# Mutating a minibinder against phosphoribosyl-dephospho-CoA transferase

The target is phosphoribosyl-dephospho-CoA transferase from Pseudomonadota.

Target sequence: MPAPRPHDLLFTHRPDAFTADGVRPDWLDPRAPLVVRRAATPPGIVPAGARGLQRNERCKGHLALDAVASIVTPRMLAARAQAATGDLPCIAALRALAPRLDLLGVDWGPTGGAGYWLACGLPVLRATSDLDLLVRLPRRPAAGVLAALAALQDGQPCRIDIQLDTGAGGFALAEHARGGRVLLKTDAGPRLVDDPWEAA

Starting binder sequence: GAEYPVEFDDFDFDGDDEDPEDVRRELRRALREFRGRAGGIPPEIRRDAIELAERRLGDFDARARYLRQALKQLRELLAQ

Modelled complex:
């Protein structure tokens, strides 16, 4: 089984293997997946977070790697995007954007609330929800790819938040498009960098 | 690149419901306090934390999520 990466969703048959950073909340749902976070952890330990139905229901923790039963990646969720049903603006945007993202040939997928909803069906989305997308770009992309991604955001019924992941960390497309240094979010914390593909 | 003691990911942040101007006010206050009390923080970490806060405050269209990222960093460094 490949190693989990930030934004992957983890299903476990052993929900008590998830260790909360503080008091274990009573809203944890053993059937819901955990989301992989960006944090430094020992080998065999996955930094994970649980979310509930309410916006304030967030619980950081970790999960033993051997307790992971299955992984649902953003790319796997992208394959479900055109079939997604419902009238919410972020889901309508996802259906409309999926074929255009596929044509760009990038490793993309929904994250955040839309990704979670696609993965487990729990009603975490609202009429005001943004659509969060992840694009994995381990190498600097061909000229024009970032501009093409930015242009996809136009004309959508909700705000589209595109994050890029280089393998070394994640950063916001909109921040990169503004110019100057970008905040690269790494397992060891945030760093301001000139070039996210040269940060090492 | 300096190593930060602050964990930093998107898991904790939800900017959709917050008024960015409220978070911007909090961030300006935290930045003022940070500039006045930042002894004991490695210079690179101090510089980057200030740069992030100033950049987010200068972005007219910054989402509350990104303003809160900068705010969280300053508050966690201040708490050390």
């Amino acid at each position: 089984m490949p190693a989990p990466r930030p934004h992957d969703l983890l299903f476990t048959h052993r929900p008590d293997a998830f260790t909360a950073d503080g008091v274990r909340p009573d809203w944890l749902d053993p059937r819901a997946p955990l989301v992989v976070r960006r944090a430094a952890t020992p080998p065999g330990i996955v930094p994970a977070g649980a979310r509930g139905l309410q916006r304030n229901e967030r619980c950081k923790g970790h999960l033993a790697l051997d307790a992971v039963a299955s992984i649902v990646t953003p790319r796997m969720l992208a394959a479900r995007a055109q079939a997604a049903t419902g009238d919410l603006p972020c889901i309508a945007a996802l259906r409309a954007l999926a074929p255009r993202l596929d044509l760009l040939g990038v490793d993309w997928g929904p994250t955040g609330g839309a990704g979670y909803w696609l993965a487990c069906g729990l009603p975490v989305l609202r009429a005001t929800s943004d659509l969060d997308l992840l694009v994995r770009l381990p190498r600097r992309p061909a000229a024009g790819v970032l501009a093409a991604l930015a242009a996809l955001q136009d004309g959508q019924p909700c705000r589209i938040d595109i994050q890029l992941d280089t393998g070394a960390g994640g950063f916001a497309l909109a921040e990169h498009a503004r110019g100057g240094r970008v905040l690269l979010k790494t397992d060891a914390g945030p760093r301001l960098v000139d070039d996210p593909w040269e940060a090492a | 690149g300096a190593e930060y003691p602050v964990e930093f990911d998107d898991f904790d942040f939800d900017g959709d419901d917050e008024d960015p101007e409220d978070v911007r006010r909090e961030l300006r206050r935290a930045l003022r306090e940070f500039r006045g009390r930042a002894g004991g923080i490695p210079p690179e970490i101090r510089r980057d934390a200030i740069e992030l806060a100033e950049r987010r405050l200068g972005d007219f269209d910054a989402r509350a999520r990104y303003l809160r990222q900068a705010l969280k960093q300053l508050r966690e460094l201040l708490a050390q």

Every structure and binding effect described here is computed rather than measured.

## 1. What does p.Arg65Tyr do in the binder's third helix?

It is predicted to weaken binding greatly, so the starting design remains the incumbent, the best so far. Binder Arg65 forms salt bridges with target Asp132 and Asp161, whereas the tyrosine variant cannot be placed on the target with confidence. This acidic patch probably needs a positive charge, which tyrosine cannot supply.

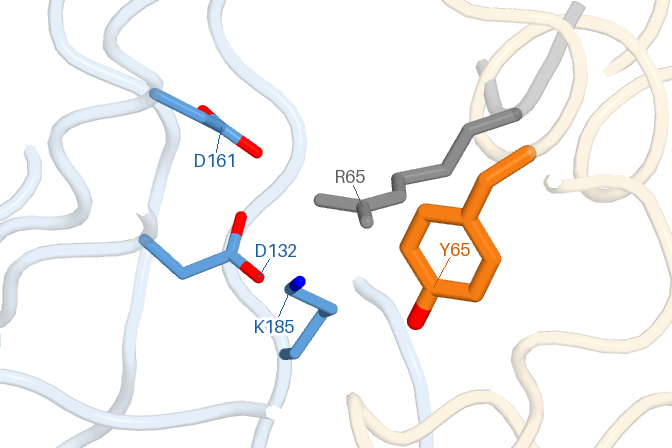
The site of p.Arg65Tyr, with the old side chain in gray, the new one in orange, and target Asp132, Asp161 and Lys185 in blue. The close-ups each come from a single predicted structure, whose polar contacts are dashed; the description keeps to bonds found in a majority of the models.

## 2. How does the charge reversal p.Arg55Glu fare in the second helix?

The variant ranks far lower and is dropped. Although binder Arg55 lies near the like charge of target Arg178, it hydrogen-bonds to the backbone of target Gly179 and Arg181. Glutamate yields no reliable model of the complex. It cannot donate hydrogen bonds to backbone carbonyls, a loss that likely outweighs any relief from repulsion.

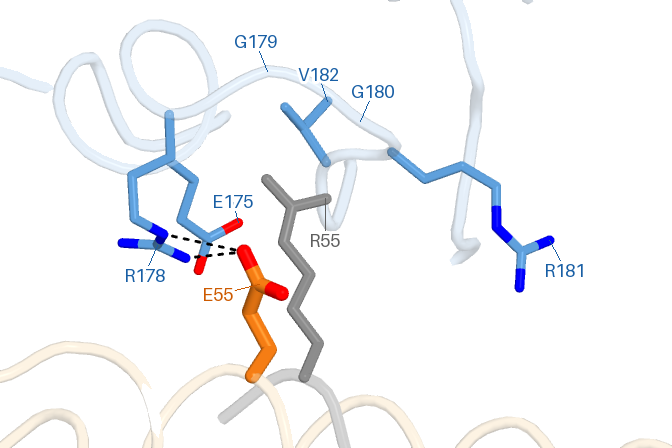
The mutation p.Arg55Glu beside target Glu175, Arg178, Gly179 and Arg181.

## 3. Can lysine stand in for arginine in p.Arg56Lys?

Computed binding goes down sharply, and the incumbent stays. From the second helix, binder Arg56 makes a salt bridge to target Glu175; with lysine, the binding mode is uncertain. Since the charge is the same, arginine's longer reach or its broad guanidinium group may be what matters.

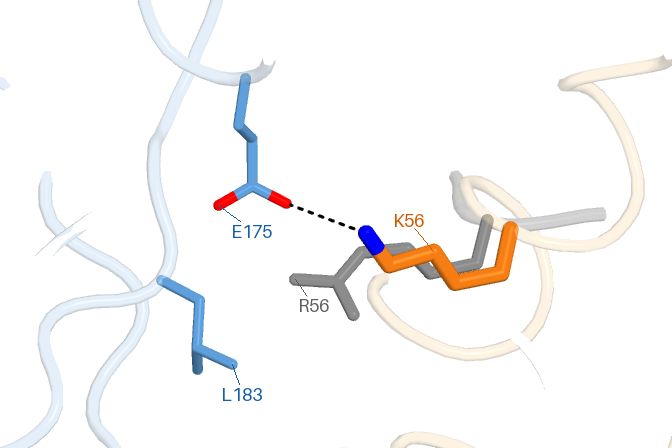
The mutation p.Arg56Lys with target Glu175 and Leu183.

## 4. What happens when p.Asp17Tyr puts a ring in a binder loop?

This is expected to reduce affinity substantially and is not kept. Binder Asp17 rests against the target's Arg55 and forms a salt bridge with target Arg126. No dependable arrangement emerges for the variant, so the cause is unclear, though the ring may be too bulky here.

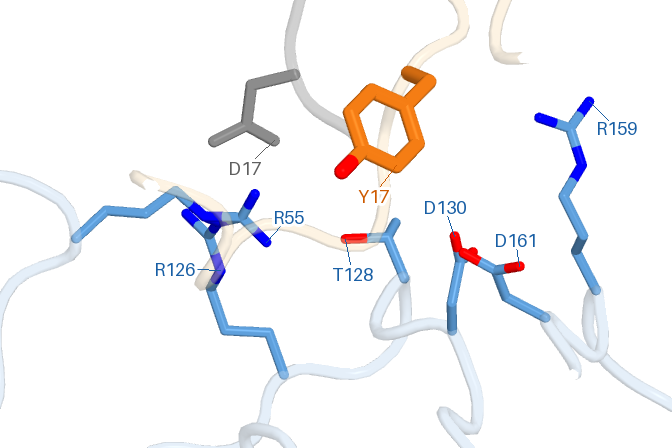
The p.Asp17Tyr variant overlaid on the earlier design's pose, near target Arg55, Arg126, Thr128 and Asp130.

## 5. What follows from removing a hydroxyl with p.Tyr4Phe?

The variant ranks far higher and becomes the incumbent. Binder Tyr4, in a loop, has no lasting contact with the target. Phe4 settles against target Leu183, Pro190 and Leu192, and its backbone hydrogen-bonds to that of Pro190. A ring without a polar hydroxyl probably suits this hydrophobic surface better. The gain comes even though binder Glu7 loses its salt bridges to target Arg37 and Lys60.

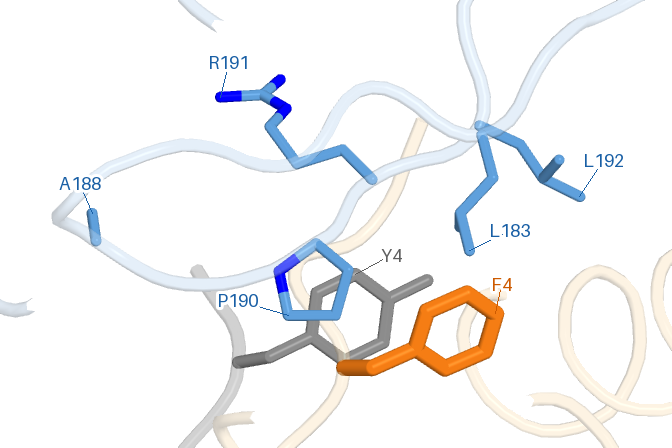
The mutation p.Tyr4Phe among target Leu183, Pro190, Arg191 and Leu192.

## 6. How does p.Phe8Leu, further along the loop, compare?

It is predicted to improve binding and is carried forward with Phe4. Binder Phe8 lies against target Leu183, Lys185 and Pro190, while Leu8 keeps only Leu183 and Pro190. Next door, binder Glu7 regains its salt bridges to target Arg37 and Lys60, so the smaller hydrophobic side chain may let the loop sit more comfortably.

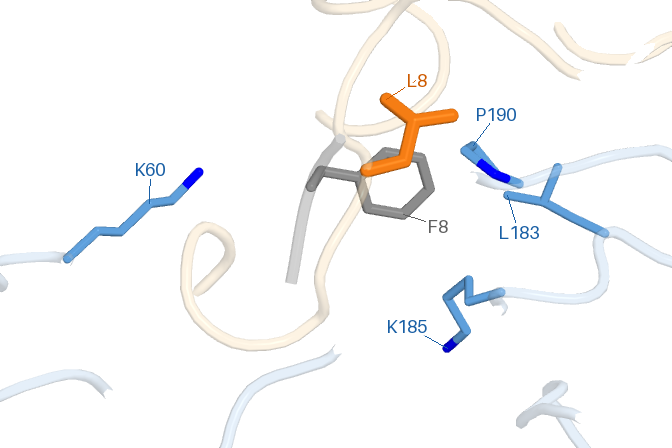
The mutation p.Phe8Leu with target Lys60, Leu183, Lys185 and Pro190.

## 7. Does p.Phe60Pro matter in the loop between the second and third helices?

Computed binding is about the same, so the incumbent keeps Phe60. That residue has no persistent target contact, and proline only grazes target Arg178. Binder Asp16 loses its contacts with target Ser129 and Asp130 at no evident cost, which suggests they contribute little.

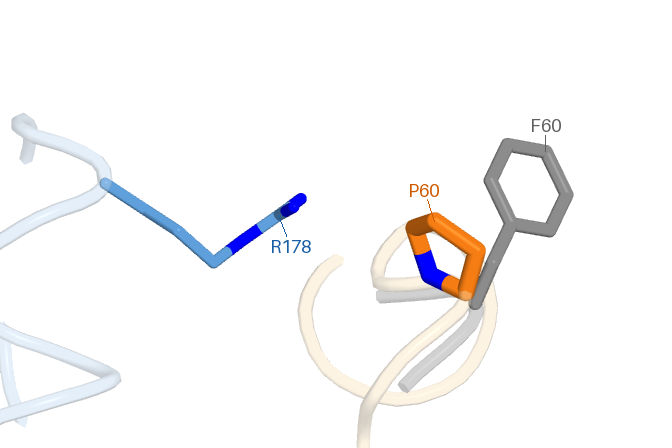
The mutation p.Phe60Pro near target Arg178.

## 8. What is the effect of shortening an acidic side chain with p.Glu7Asp?

The mutation is predicted to impair binding severely and is set aside. In the binder's loop, Glu7 bridges to target Arg37 and Lys60, but Asp7 reaches only Lys60. Backbone hydrogen bonds from binder Gly1 to target Leu192 and from binder Phe11 to target Arg58 also disappear. Round 5 showed that a design can rank well without the Glu7 bridges, so this wider disturbance may be part of the cause.

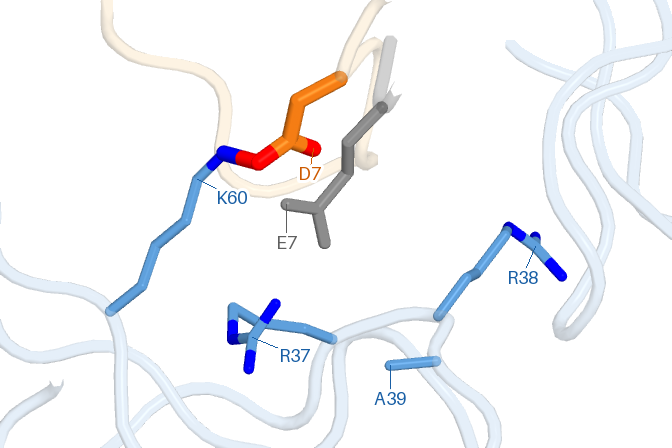
The mutation p.Glu7Asp with target Arg37, Arg38, Ala39 and Lys60.

## 9. How does the larger ring of p.Phe4Trp perform?

It ranks lower, and Phe4 stays. In the incumbent, binder Phe4 touches target Leu183, Pro190, Arg191 and Leu192. Tryptophan retains only the packing and backbone hydrogen bond with Pro190. Taken with round 5, this suggests that the patch prefers a compact, wholly nonpolar ring to a larger or more polar one.

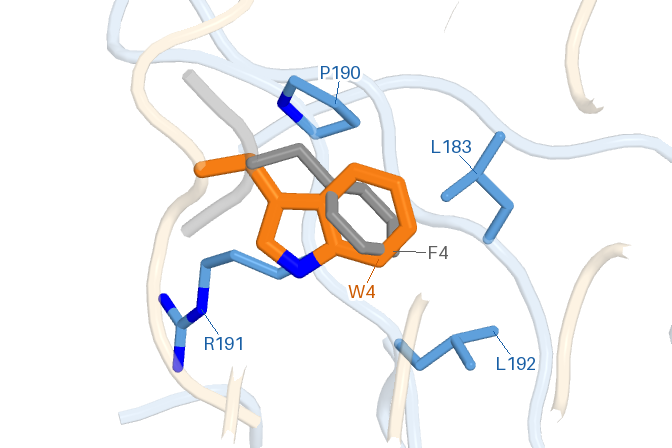
The mutation p.Phe4Trp among target Leu183, Pro190, Arg191 and Leu192.

## 10. What does p.Asp48Ser change in the second helix?

Predicted binding weakens, so the incumbent holds. Binder Asp48 forms a salt bridge with target Arg181 and leans on target Leu192, while serine offers just a hydrogen bond to Arg181. A small neutral hydroxyl is probably a poorer partner for arginine than a carboxylate.

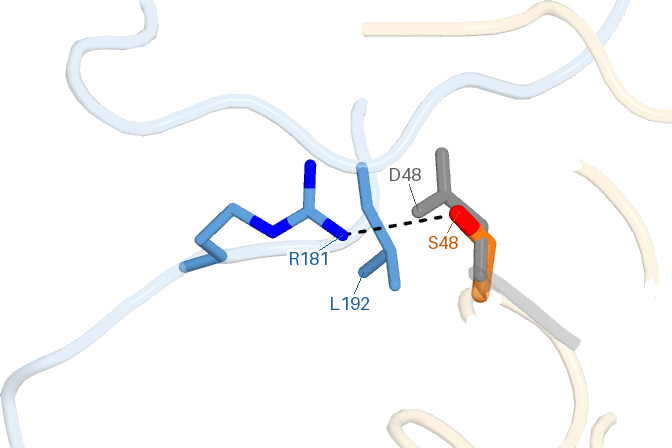
The mutation p.Asp48Ser beside target Arg181 and Leu192.

## 11. What comes of making the third helix more hydrophobic with p.Gln73Ile?

Computed binding goes up, and this variant is the new incumbent. Binder Gln73 makes no consistent target contact, whereas Ile73 meets target Leu183. The branched side chain plausibly extends the hydrophobic cluster around that leucine. Other contacts shift too: binder Leu8 gains target Lys185, and binder Phe4 loses target Leu192.

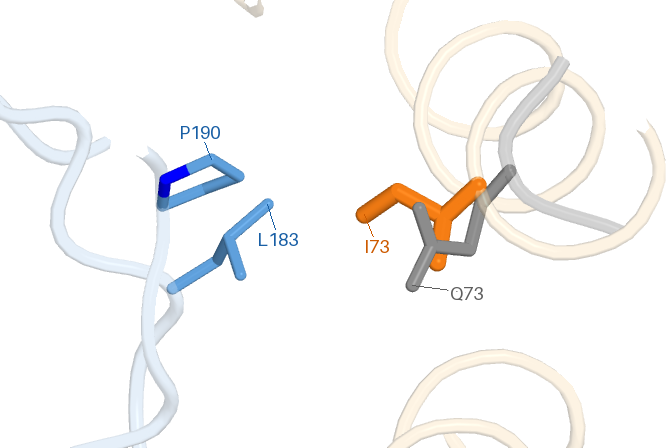
The mutation p.Gln73Ile with target Leu183 and Pro190.

## 12. How does the binder respond to the loop mutation p.Asp10Tyr?

A large drop in affinity is expected, and the mutation is discarded. Binder Asp10 sits against target His7, hydrogen-bonds to it, and forms a salt bridge with target Lys185. The tyrosine variant has no trustworthy placement on the target. Lost charge, added bulk or both could be responsible.

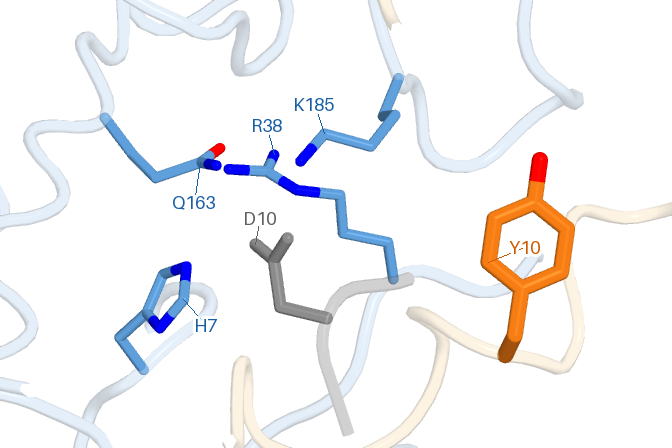
The p.Asp10Tyr variant overlaid on the earlier design's pose, near target His7, Arg38, Gln163 and Lys185.

## 13. What happens when p.Arg63Leu removes a charge just before the third helix?

The ranking hardly moves, and Arg63 is retained. This binder loop residue forms salt bridges with target Asp130 and Asp161 but also presses against the positive target Arg159. Leucine keeps the packing against Arg159 and Asp161. Losing attraction and repulsion together may roughly balance out.

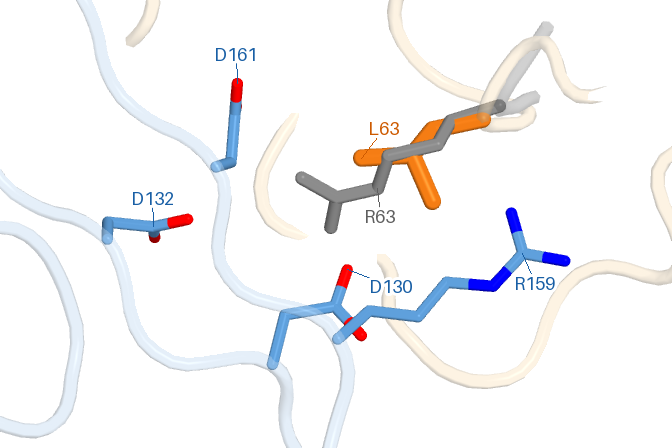
The mutation p.Arg63Leu with target Asp130, Asp132, Arg159 and Asp161.

## 14. How does an amide compare with an acid in p.Asp17Asn?

The two rank about equally, leaving the incumbent in place. By now binder Asp17 only brushes target Thr128. Asparagine hydrogen-bonds to Thr128 and rests on the target's Arg55, while binder Asp14 trades contacts with target Arg58 and Gly112 for ones with that same Arg55. The charge at binder position 17 seems dispensable here, consistent with bulk being the trouble in round 4.

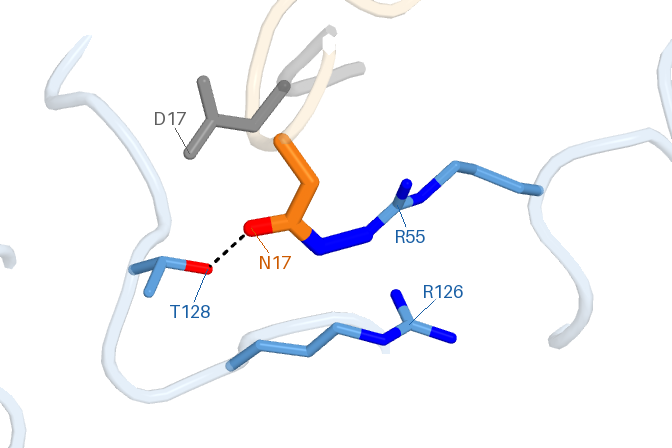
The mutation p.Asp17Asn near target Arg55, Arg126 and Thr128.

## 15. What does p.Glu3Gln do near the binder's amino terminus?

Expected affinity is essentially unchanged, so Glu3 stays. This binder loop residue lies against target Arg191. Glutamine keeps that contact, adds packing against target Ala188 and Gly189, and hydrogen-bonds to the backbone of Ala188, Gly189 and Pro190. The contacts do not explain why these additions bring no gain.

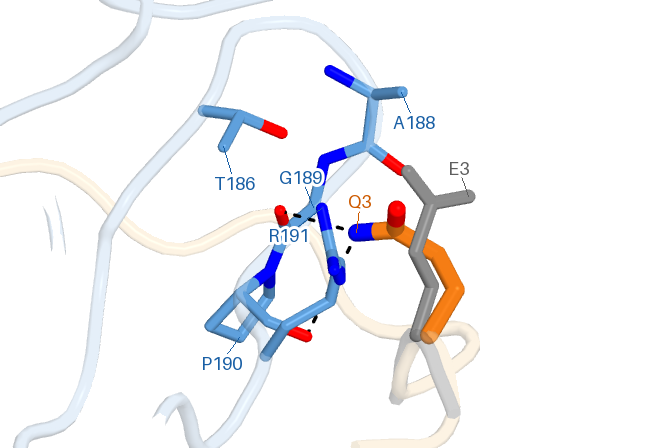
The mutation p.Glu3Gln with target Ala188, Gly189, Pro190 and Arg191.

## 16. Does giving the first residue a side chain, in p.Gly1Asp, make a difference?

Predicted binding stays about level, and the mutation is not adopted. The backbone of binder Gly1 hydrogen-bonds to target Arg191 and Leu192. Aspartate instead forms a salt bridge with target Arg181 and approaches the like charge of target Asp194, so gains and losses may cancel.

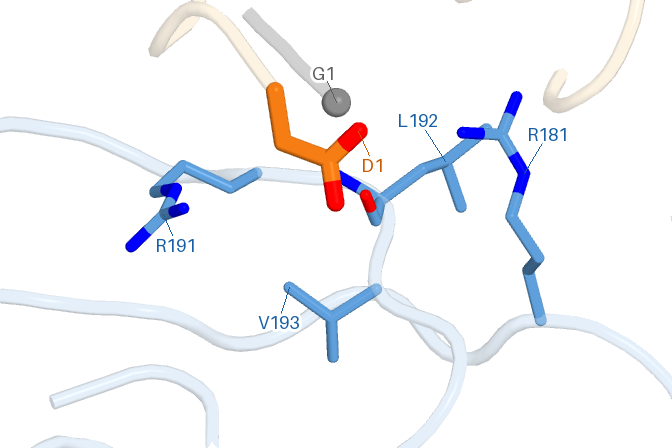
The mutation p.Gly1Asp near target Arg181, Arg191, Leu192 and Val193.

## 17. How does p.Asp59Phe fare in the loop after the second helix?

It ranks alongside the incumbent, which is kept. Binder Asp59 both packs against target Arg178 and forms a salt bridge with it; phenylalanine preserves only the packing. The bridge may be worth little, or an aromatic ring against arginine may make up for it.

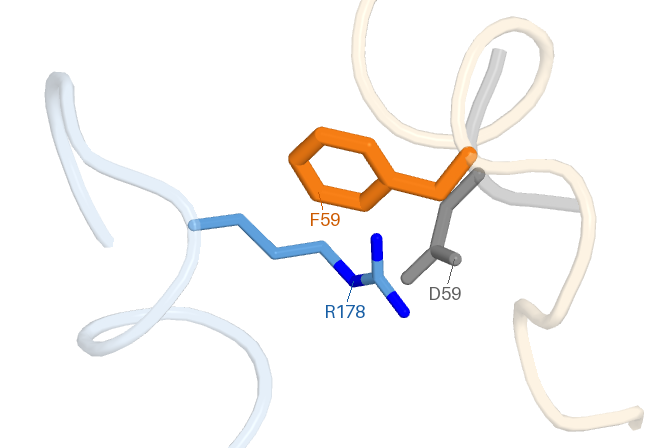
The mutation p.Asp59Phe beside target Arg178.

## Which design ranks highest overall?

The best design carries p.Tyr4Phe/p.Phe8Leu/p.Gln73Ile. It ranks far higher than the starting binder, and its interface is predicted with confidence.

Its sequence: GAEFPVELDDFDFDGDDEDPEDVRRELRRALREFRGRAGGIPPEIRRDAIELAERRLGDFDARARYLRQALKILRELLAQ

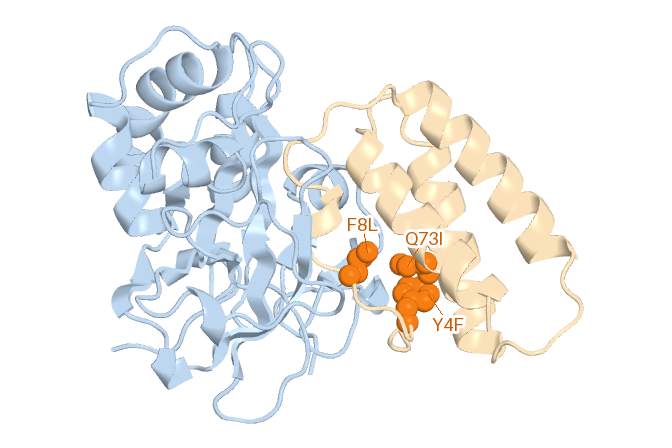
The whole final complex, with the target in pale blue, the binder in pale orange, and the side chains of p.Tyr4Phe/p.Phe8Leu/p.Gln73Ile as orange spheres.

## What does this target want from a binder?

The predictions favor well-fitted nonpolar side chains on the surface formed by target Leu183, Pro190 and Leu192: phenylalanine at binder position 4, leucine at 8 and isoleucine at 73. Binder Leu52 shares this surface, binder Phe11 nestles among target Val35, Arg37 and Cys59, and binder Tyr66 meets target Asp161 and Ala172, though no round tests these positions.

Around these contacts, the predictions favor charges of the right length and shape. Binder Arg56 and Arg65 pair with target carboxylates, and binder Arg55 hydrogen-bonds to the target's backbone. Among the binder's acidic residues, Glu7 reaches target Arg37 and Lys60, Asp10 meets target Lys185, and Asp48 meets target Arg181.

In the binder, the predictions argue against tyrosine or tryptophan at 4, aspartate at 7, tyrosine at 10, 17 or 65, serine at 48, glutamate at 55 and lysine at 56. Positions 1, 3, 59, 60 and 63 tolerate the replacements tried, and 17 accepts asparagine. A conservative swap can therefore be costly, while extra contacts need not improve predicted binding.